A loop that alternates aromatic rings with polar and acidic side chains, running into a helix that carries both charges and exposed hydrocarbon, poses a mixed problem for a binder. It has to cover the greasy parts without leaving the polar groups short of partners. That is the site here, on cytidine deaminase from Desulforhabdus, and the binder is a nanobody. All the structures and binding changes below are computed, and none is measured.

Target sequence: MSKDQYYLRIAQAVASESKCLSRQIGAILVKDKSIISTGYNGPPRGVPHCNERYTCDAYLLESLEKVNGPREYDTTICPRRAMGFGSGEGLHFCIASHAEVNCINNAARQGIATFGSTMYLSCDILPCKSCLCEIINAGIQEVVVVEYNPYDRTSLFLIEHSGLRIRTYE

Starting nanobody: EVKLVESGGGLVQPGGSLRLSCAASGSNSKLFLMGWYRQTPGKQRDLVADILSSEDPLYGDSVKGRFTISRDNTKNTVYLQMNSLKPEDTAVYYCYGLKQQHEEYWGQGTQVTVSS

Predicted starting complex, target first:
Amino acid sequence: MSKDQYYLRIAQAVASESKCLSRQIGAILVKDKSIISTGYNGPPRGVPHCNERYTCDAYLLESLEKVNGPREYDTTICPRRAMGFGSGEGLHFCIASHAEVNCINNAARQGIATFGSTMYLSCDILPCKSCLCEIINAGIQEVVVVEYNPYDRTSLFLIEHSGLRIRTYE
Amino acid sequence: EVKLVESGGGLVQPGGSLRLSCAASGSNSKLFLMGWYRQTPGKQRDLVADILSSEDPLYGDSVKGRFTISRDNTKNTVYLQMNSLKPEDTAVYYCYGLKQQHEEYWGQGTQVTVSS
């Protein structure tokens, strides 16, 4: 098993801890052949998970009622999908922090420098614009992804001008 | 590695149409970006159009509204529909692709000639 495949399996194990009702994504940071941080997508610490929002998030419930009328909701369905939003739509209803950002902040919480590290992602899409900004400014030098699939033109512009290396797993 | 094979060029009268195709082949030949550049003798290659694997197109200013780029990700093929062709569109058209950062591939070129 290659070193890349070893790290991919670890990033996938990290992803399995995500309680997101839409996608489970994991990230790890590696520096000098040591894993220095991990992160998976989800709400900030202490914030209810999306399945719990159906009982405690008054704004979400009011918004759902306006769209669908009064009804009982399947708590296993992502709130954006319950609202009728497709991929990339209604993101203002999403409370999850991305795996990339959580991984960086977990290092920060422990006082661990991220400069010069490599991030390994369990997903087949490159980081979005905002995650790329965080990755670049954290001094991460390389990102490894399952598939080289840029998020959009804006994210591609950031990659092209930043010096950040992005590659797929070997 | 990845090989780009172009087709569809030729001679056409002004106002006519042509459709270019370019297929990527070889092991691990998925390209996140595919597109077309064109070149006249003595000049650098100019972007005509490109398209991301997400099917998000980008056009050069001189072809907006006349050319349409599309792709079939299952066939690793990009298409350029060229309508309302003008003599200034006469050039060698090169298929272009990116597999990942800084890993670019070029086709052999196909001649498009717009003349009365």

Numbering runs sequentially along each chain rather than following an antibody scheme, and every residue numbered above 116 belongs to the target.

In the starting model, the nanobody's CDR1 meets the target's Glu147, Tyr148, Pro150 and Leu156. CDR2 gathers around the helical Arg153, which forms salt bridges with the binder's Asp50 and Asp56. From CDR3, Gln101 hydrogen bonds to the target backbone at Leu164 and Ile166. This design is the first running best.

The first variant puts tyrosine in place of Lys30 in CDR1 and threonine in place of Pro57 in CDR2. The lysine forms a salt bridge with the target's Glu147, while the proline only grazes Arg153. Relative to the running best, the pair is predicted to disfavor complex formation. Tyr30 hydrogen bonds to Asn149, but the salt bridge is gone, and the binder's Leu58 loses contact with Arg153. Giving up a charge pair and loosening CDR2 are both plausible costs, and this variant cannot separate them.

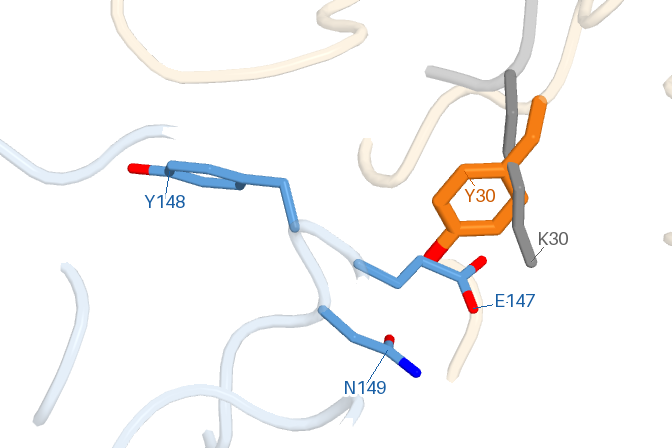
Tyrosine in place of Lys30 near Glu147, Tyr148 and Asn149, with the old side chain in gray, the new one in orange and target residues in blue. Here and below, any dashes link polar atoms that lie close in one sampled model; the description keeps to bonds found in a majority of the models.

Next comes glutamine in place of Ser53, a CDR2 residue that hydrogen bonds to the target's Asn149. Computed scoring places it about level with the running best. The longer side chain bonds to Glu147 instead, apparently an even trade of polar partners, and serine stays.

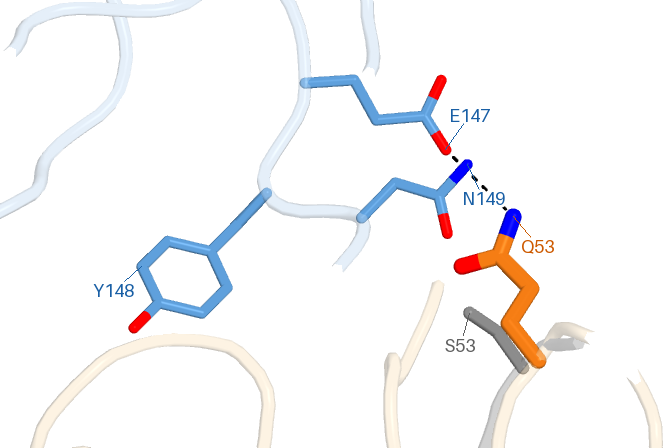
Glutamine in place of Ser53, with the target's Glu147, Tyr148 and Asn149.

Phe32 in CDR1 rests against the target's Tyr148, Pro150 and Leu156, and the next variant has isoleucine in its place. In silico, this should lower affinity for the target. Isoleucine still meets Tyr148 and Pro150 but no longer reaches Leu156, and new contacts from the binder's Gln101 to Tyr148 and Ile159 do not make up the difference. The patch probably needs the span of a ring to bridge loop and helix.

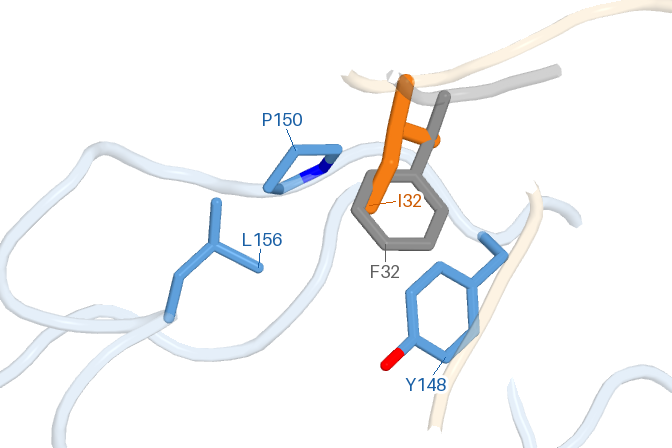
Isoleucine in place of Phe32, with the target's Tyr148, Pro150 and Leu156.

The following variant combines arginine in place of Ser54 in CDR2 with glycine in place of Gln100 in CDR3. The serine has no lasting contact with the target, and the glutamine lies against Tyr148. Together, the edits seem to favor complex formation in the model, and both enter the running best. Arg54 stretches along Ile125, Asn149 and Tyr151 and hydrogen bonds to the Tyr151 backbone, while Gly100 hardly meets Tyr148. Arginine's long stem and polar tip suit such a mixed surface, making it the likelier contributor, though neither edit is tested alone.

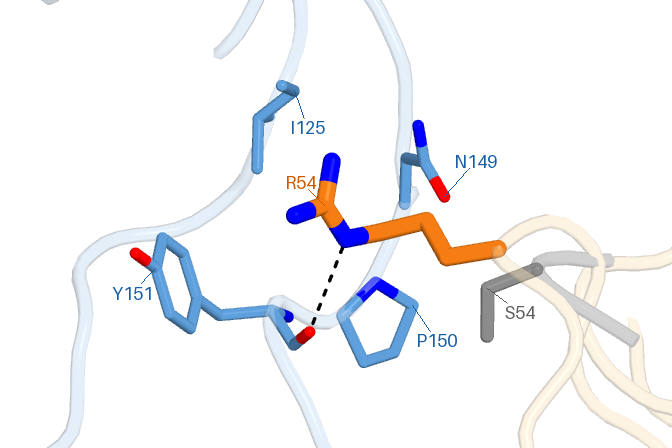
Arginine in place of Ser54, with the target's Ile125, Asn149, Pro150 and Tyr151.

Aspartate in place of Glu55 shortens a CDR2 side chain that makes no consistent contact with the target. Its predicted binding is about level with that of the running best. The aspartate finds no partner either, which probably explains the indifference, and the edit is not kept.

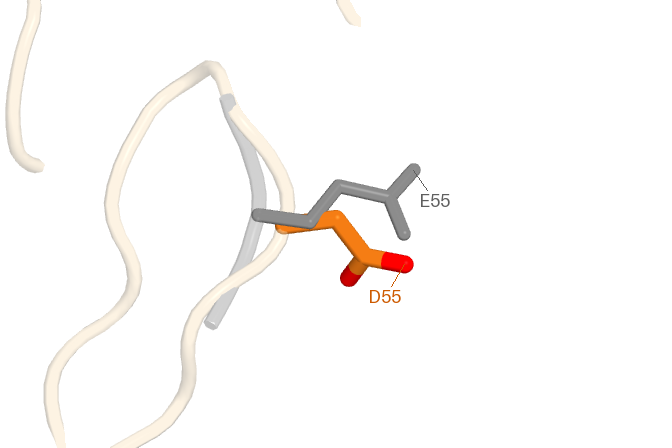
Aspartate in place of Glu55, with no target residue close enough to be drawn.

Aspartate in place of Glu55 then returns alongside threonine in place of Ser53 and glycine in place of Asp56. Ser53 bonds to the target's Asn149, Glu55 is idle, and Asp56 holds Arg153 through a salt bridge, close contact and a hydrogen bond from its own backbone. In silico, the trio should raise affinity, and it becomes the running best.

Thr53 preserves the bond to Asn149, and Gly56 keeps the backbone bond while surrendering the salt bridge. Asp55 now settles against Asp152 and Arg153 and hydrogen bonds to the Arg153 backbone, despite the like charge of Asp152. The binder's Leu52, meanwhile, loses touch with Asp152. Since aspartate did nothing alone, the gain seems to need its neighbors. Glycine may let the loop bend into a closer fit, but its role is not isolated.

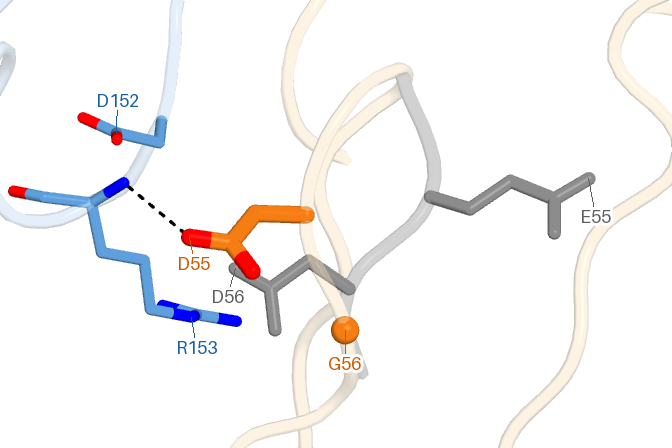
Glycine in place of Asp56 and aspartate in place of Glu55, with the target's Asp152 and Arg153.

The next variant has serine in place of Arg54, aspartate in place of Gly56 and leucine in place of Gln101. Arg54 covers the target surface around Tyr151, Gly56 bonds to Arg153, and Gln101 touches Tyr148 and Arg165 while bonding to the backbone of Leu164 and Ile166. Relative to the running best, the combination is predicted to disfavor complex formation strongly. Ser54 only brushes Tyr151, and Leu101 trades the glutamine's contacts for one with Glu160. Asp56 leans on Arg153 without recovering its salt bridge, and Asp55 loses its hold on the target. Damage in both CDR2 and CDR3 could be responsible.

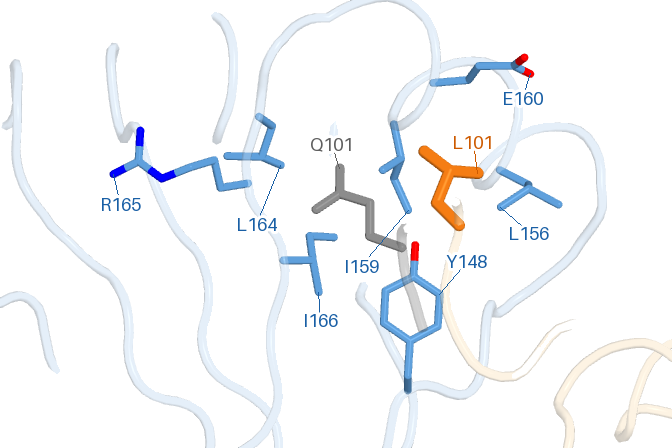
Leucine in place of Gln101, with the target's Tyr148, Leu156, Ile159, Glu160 and Leu164 to Ile166.

Leucine in place of Gln101 is then tried alone, again replacing the side chain that bonds to the target backbone. Computed scoring places it about level with the running best, which keeps its glutamine. Leucine lies against Ile159 and Glu160 on the helix, so burying hydrocarbon seems to compensate for the missing hydrogen bonds. This points to the CDR2 reversions as the main cost in the previous variant.

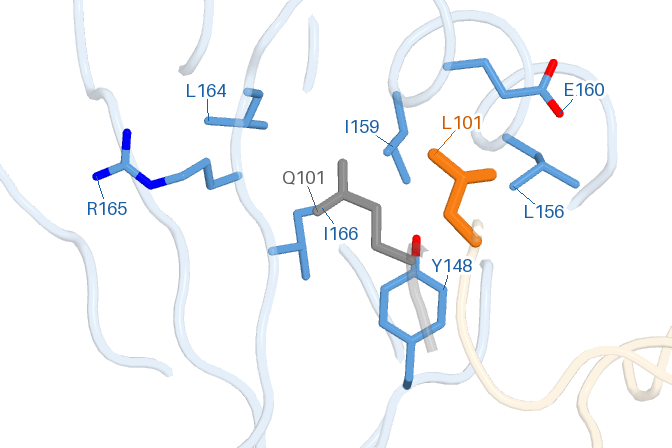
Leucine in place of Gln101 as a single edit, with target residues including Tyr148, Ile159, Glu160, Leu164 and Ile166.

Also in CDR3, Leu98 has no persistent contact with the target, and the next edit is lysine in its place. In silico, this should raise affinity, and it joins the running best. Lys98 forms a salt bridge with the target's Glu160. A long, flexible, positive side chain appears to reach a carboxylate that leucine could not use, at no evident cost elsewhere.

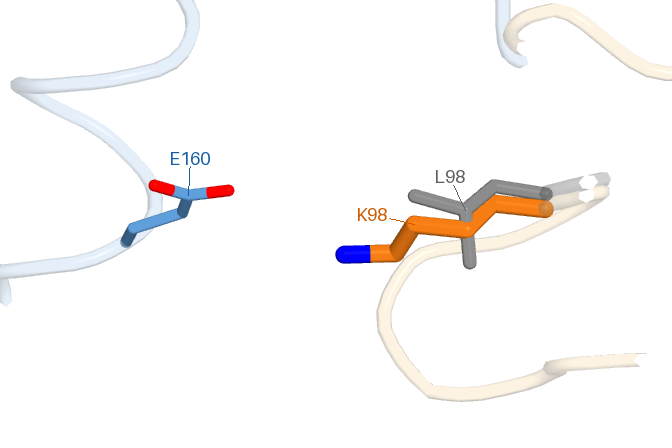
Lysine in place of Leu98, with the target's Glu160.

Glutamate in place of Leu52 comes next, paired with arginine in place of Lys98. The leucine sits against the target's Arg153, and the lysine pairs with Glu160. Relative to the running best, the model suggests that these edits sharply disfavor complex formation. It cannot place the nanobody with confidence, so no new contacts can be read. One guess is that glutamate crowds negative charge near the binder's Asp50 and Asp55 and the target's Asp152, but the arginine cannot be cleared.

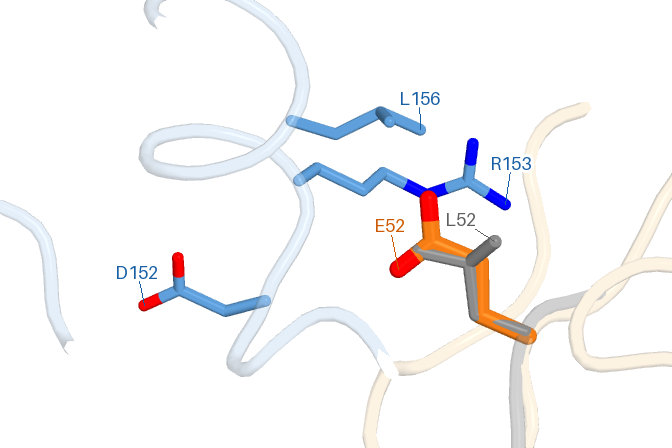
Glutamate in place of Leu52, overlaid on the earlier design's pose, with the target's Asp152, Arg153 and Leu156.

Another CDR2 variant puts aspartate in place of Arg54 and threonine in place of Leu58. The arginine spans the target's Ile125, Asn149 and Tyr151, and the leucine flanks Arg153. Its predicted binding falls far below that of the running best. Asp54 hydrogen bonds to Asn149 and Thr58 to Arg153, but the broader contacts of the old side chains disappear, and Asp55 no longer nestles against Arg153. Short polar groups seem a poor exchange for that coverage, though the blame cannot be divided.

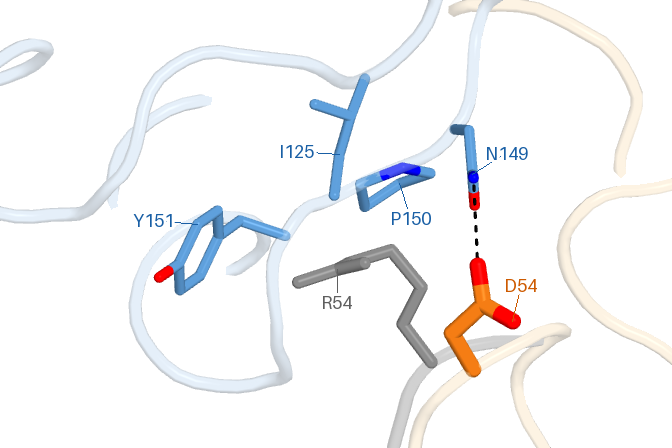
Aspartate in place of Arg54, with the target's Ile125, Asn149, Pro150 and Tyr151.

Arginine in place of Pro57 is next combined with alanine in place of Gly100. The old residues only skim the target, at Arg153 and Tyr148 respectively. In silico, the pair should lower affinity substantially. The new side chains are just as peripheral, yet Asp55 loses its contacts with Asp152 and Arg153, including the hydrogen bond. The effect looks indirect, perhaps through a change in loop shape, and either edit could contribute.

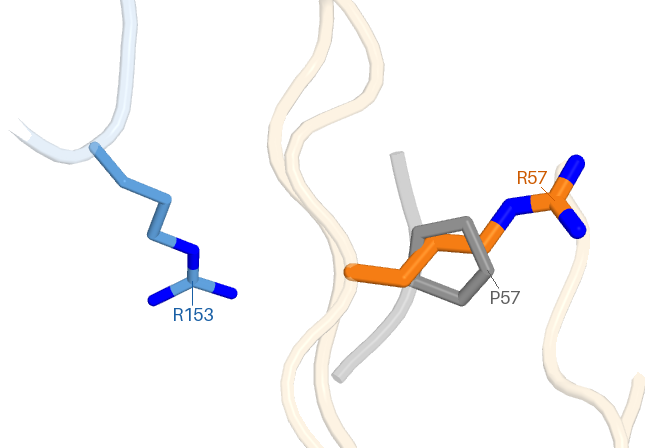
Arginine in place of Pro57, with the target's Arg153.

Glutamate in place of Pro57 changes that position alone, at the fringe of the target's Arg153. Relative to the running best, it is expected to disfavor complex formation. Glutamate forms no salt bridge with the arginine. Asp55 again loses its hydrogen bond and its contact with Asp152, and Lys30 sits less snugly against Glu147. Variants with neutral, positive and negative replacements have all fared worse, which suggests that proline's rigid ring helps shape CDR2.

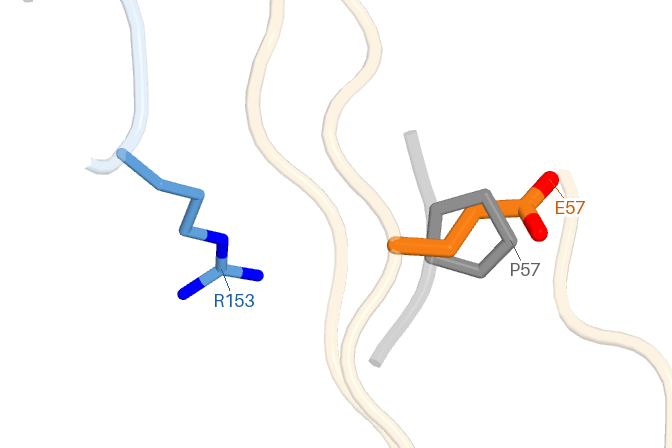
Glutamate in place of Pro57, with the target's Arg153.

The next variant carries tyrosine in place of Phe32, asparagine in place of Gly56 and methionine in place of Pro57. Phe32 covers the target's Tyr148, Pro150 and Leu156, Gly56 bonds to Arg153 through its backbone, and Pro57 is marginal. Computed scoring places the set below the running best. Tyr32 keeps the ring's contacts, Asn56 adds a hydrogen bond and close contact with Arg153, and Met57 stays on the periphery. However, Arg54 slips off Asn149, and Asp55 loses the same interactions as before. That fits a disturbed CDR2, without showing whether tyrosine itself is tolerated.

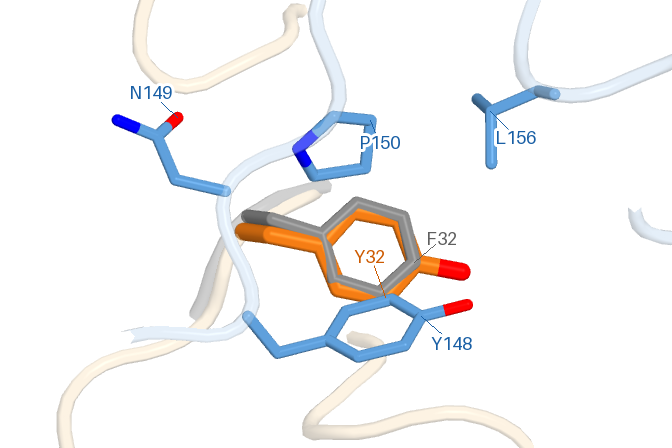
Tyrosine in place of Phe32, with the target's Tyr148, Asn149, Pro150 and Leu156.

Tyrosine in place of Asp55 replaces the residue that touches the target's Asp152 and Arg153 and bonds to the latter's backbone. In silico, this should lower affinity. The ring touches both residues but makes no such bond, and Lys30 loses some contact with Glu147. A compact carboxylate is well suited to accepting a hydrogen bond from a backbone amide, and here that seems worth more than relief from like charge.

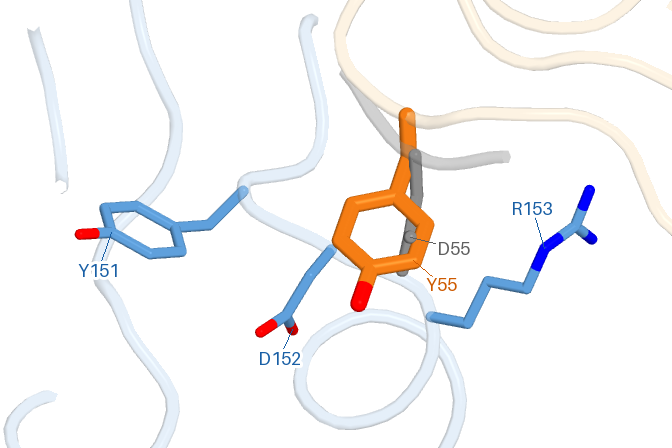
Tyrosine in place of Asp55, with the target's Tyr151, Asp152 and Arg153.

Phenylalanine in place of Leu52 enlarges a side chain that rests against the target's Arg153. Relative to the running best, it is predicted to disfavor complex formation heavily. The ring touches Pro150 and Asp152 as well as Arg153, but its neighbors pay. Asp50 loses its backbone hydrogen bond to Arg153, Arg54 leaves Asn149, and Asp55 leaves Asp152. The extra bulk probably wedges CDR2 out of position.

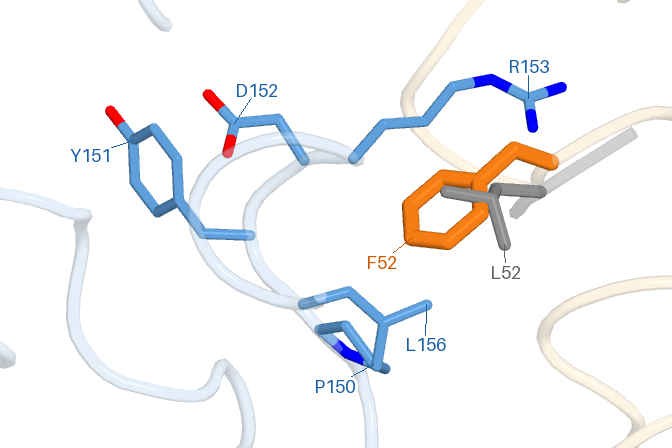
Phenylalanine in place of Leu52, with the target's Pro150, Tyr151, Asp152, Arg153 and Leu156.

The best design overall is therefore the variant that gained Lys98, which also carries Thr53, Arg54, Asp55, Gly56 and Gly100. Its interface is modelled with confidence, and its predicted binding is far better than that of the starting nanobody.

Final nanobody: EVKLVESGGGLVQPGGSLRLSCAASGSNSKLFLMGWYRQTPGKQRDLVADILTRDGPLYGDSVKGRFTISRDNTKNTVYLQMNSLKPEDTAVYYCYGKKGQHEEYWGQGTQVTVSS

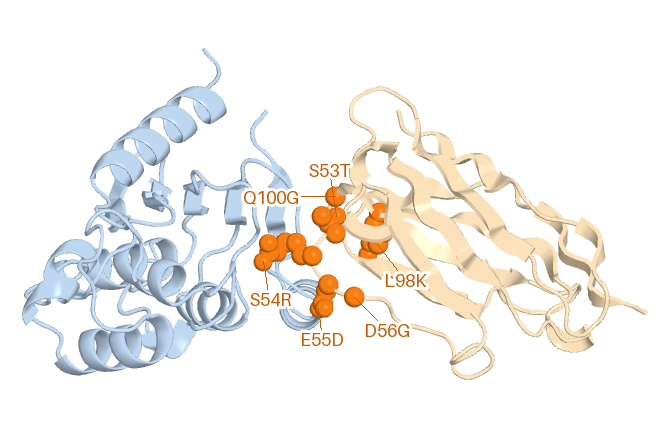
The whole final complex, with the target in pale blue, the binder in pale orange and side chains that differ from the start as orange spheres.

For this target, the predictions favor a CDR2 fitted closely around Arg153. The binder's Asp50 supplies the countercharge, Leu52 and Leu58 flank the arginine, and Asp55 bonds to its backbone, apparently helped by a flexible Gly56 and a rigid Pro57. Beside them, a long arginine at position 54 covers Ile125, Asn149 and Tyr151. Elsewhere, the favored design has an aromatic ring at position 32 spanning Tyr148, Pro150 and Leu156, and lysines at 30 and 98 pairing with Glu147 and Glu160. Positions 53 and 101 look more forgiving: the former accepts different polar side chains, and the latter either glutamine or leucine.

The predictions argue against extra bulk at positions 52 and 55, a smaller side chain at 32 and replacing Pro57. With less certainty, they also discourage an acid at 52 and short side chains at 54. Above all, they favor new contacts that leave the fit of CDR2 intact.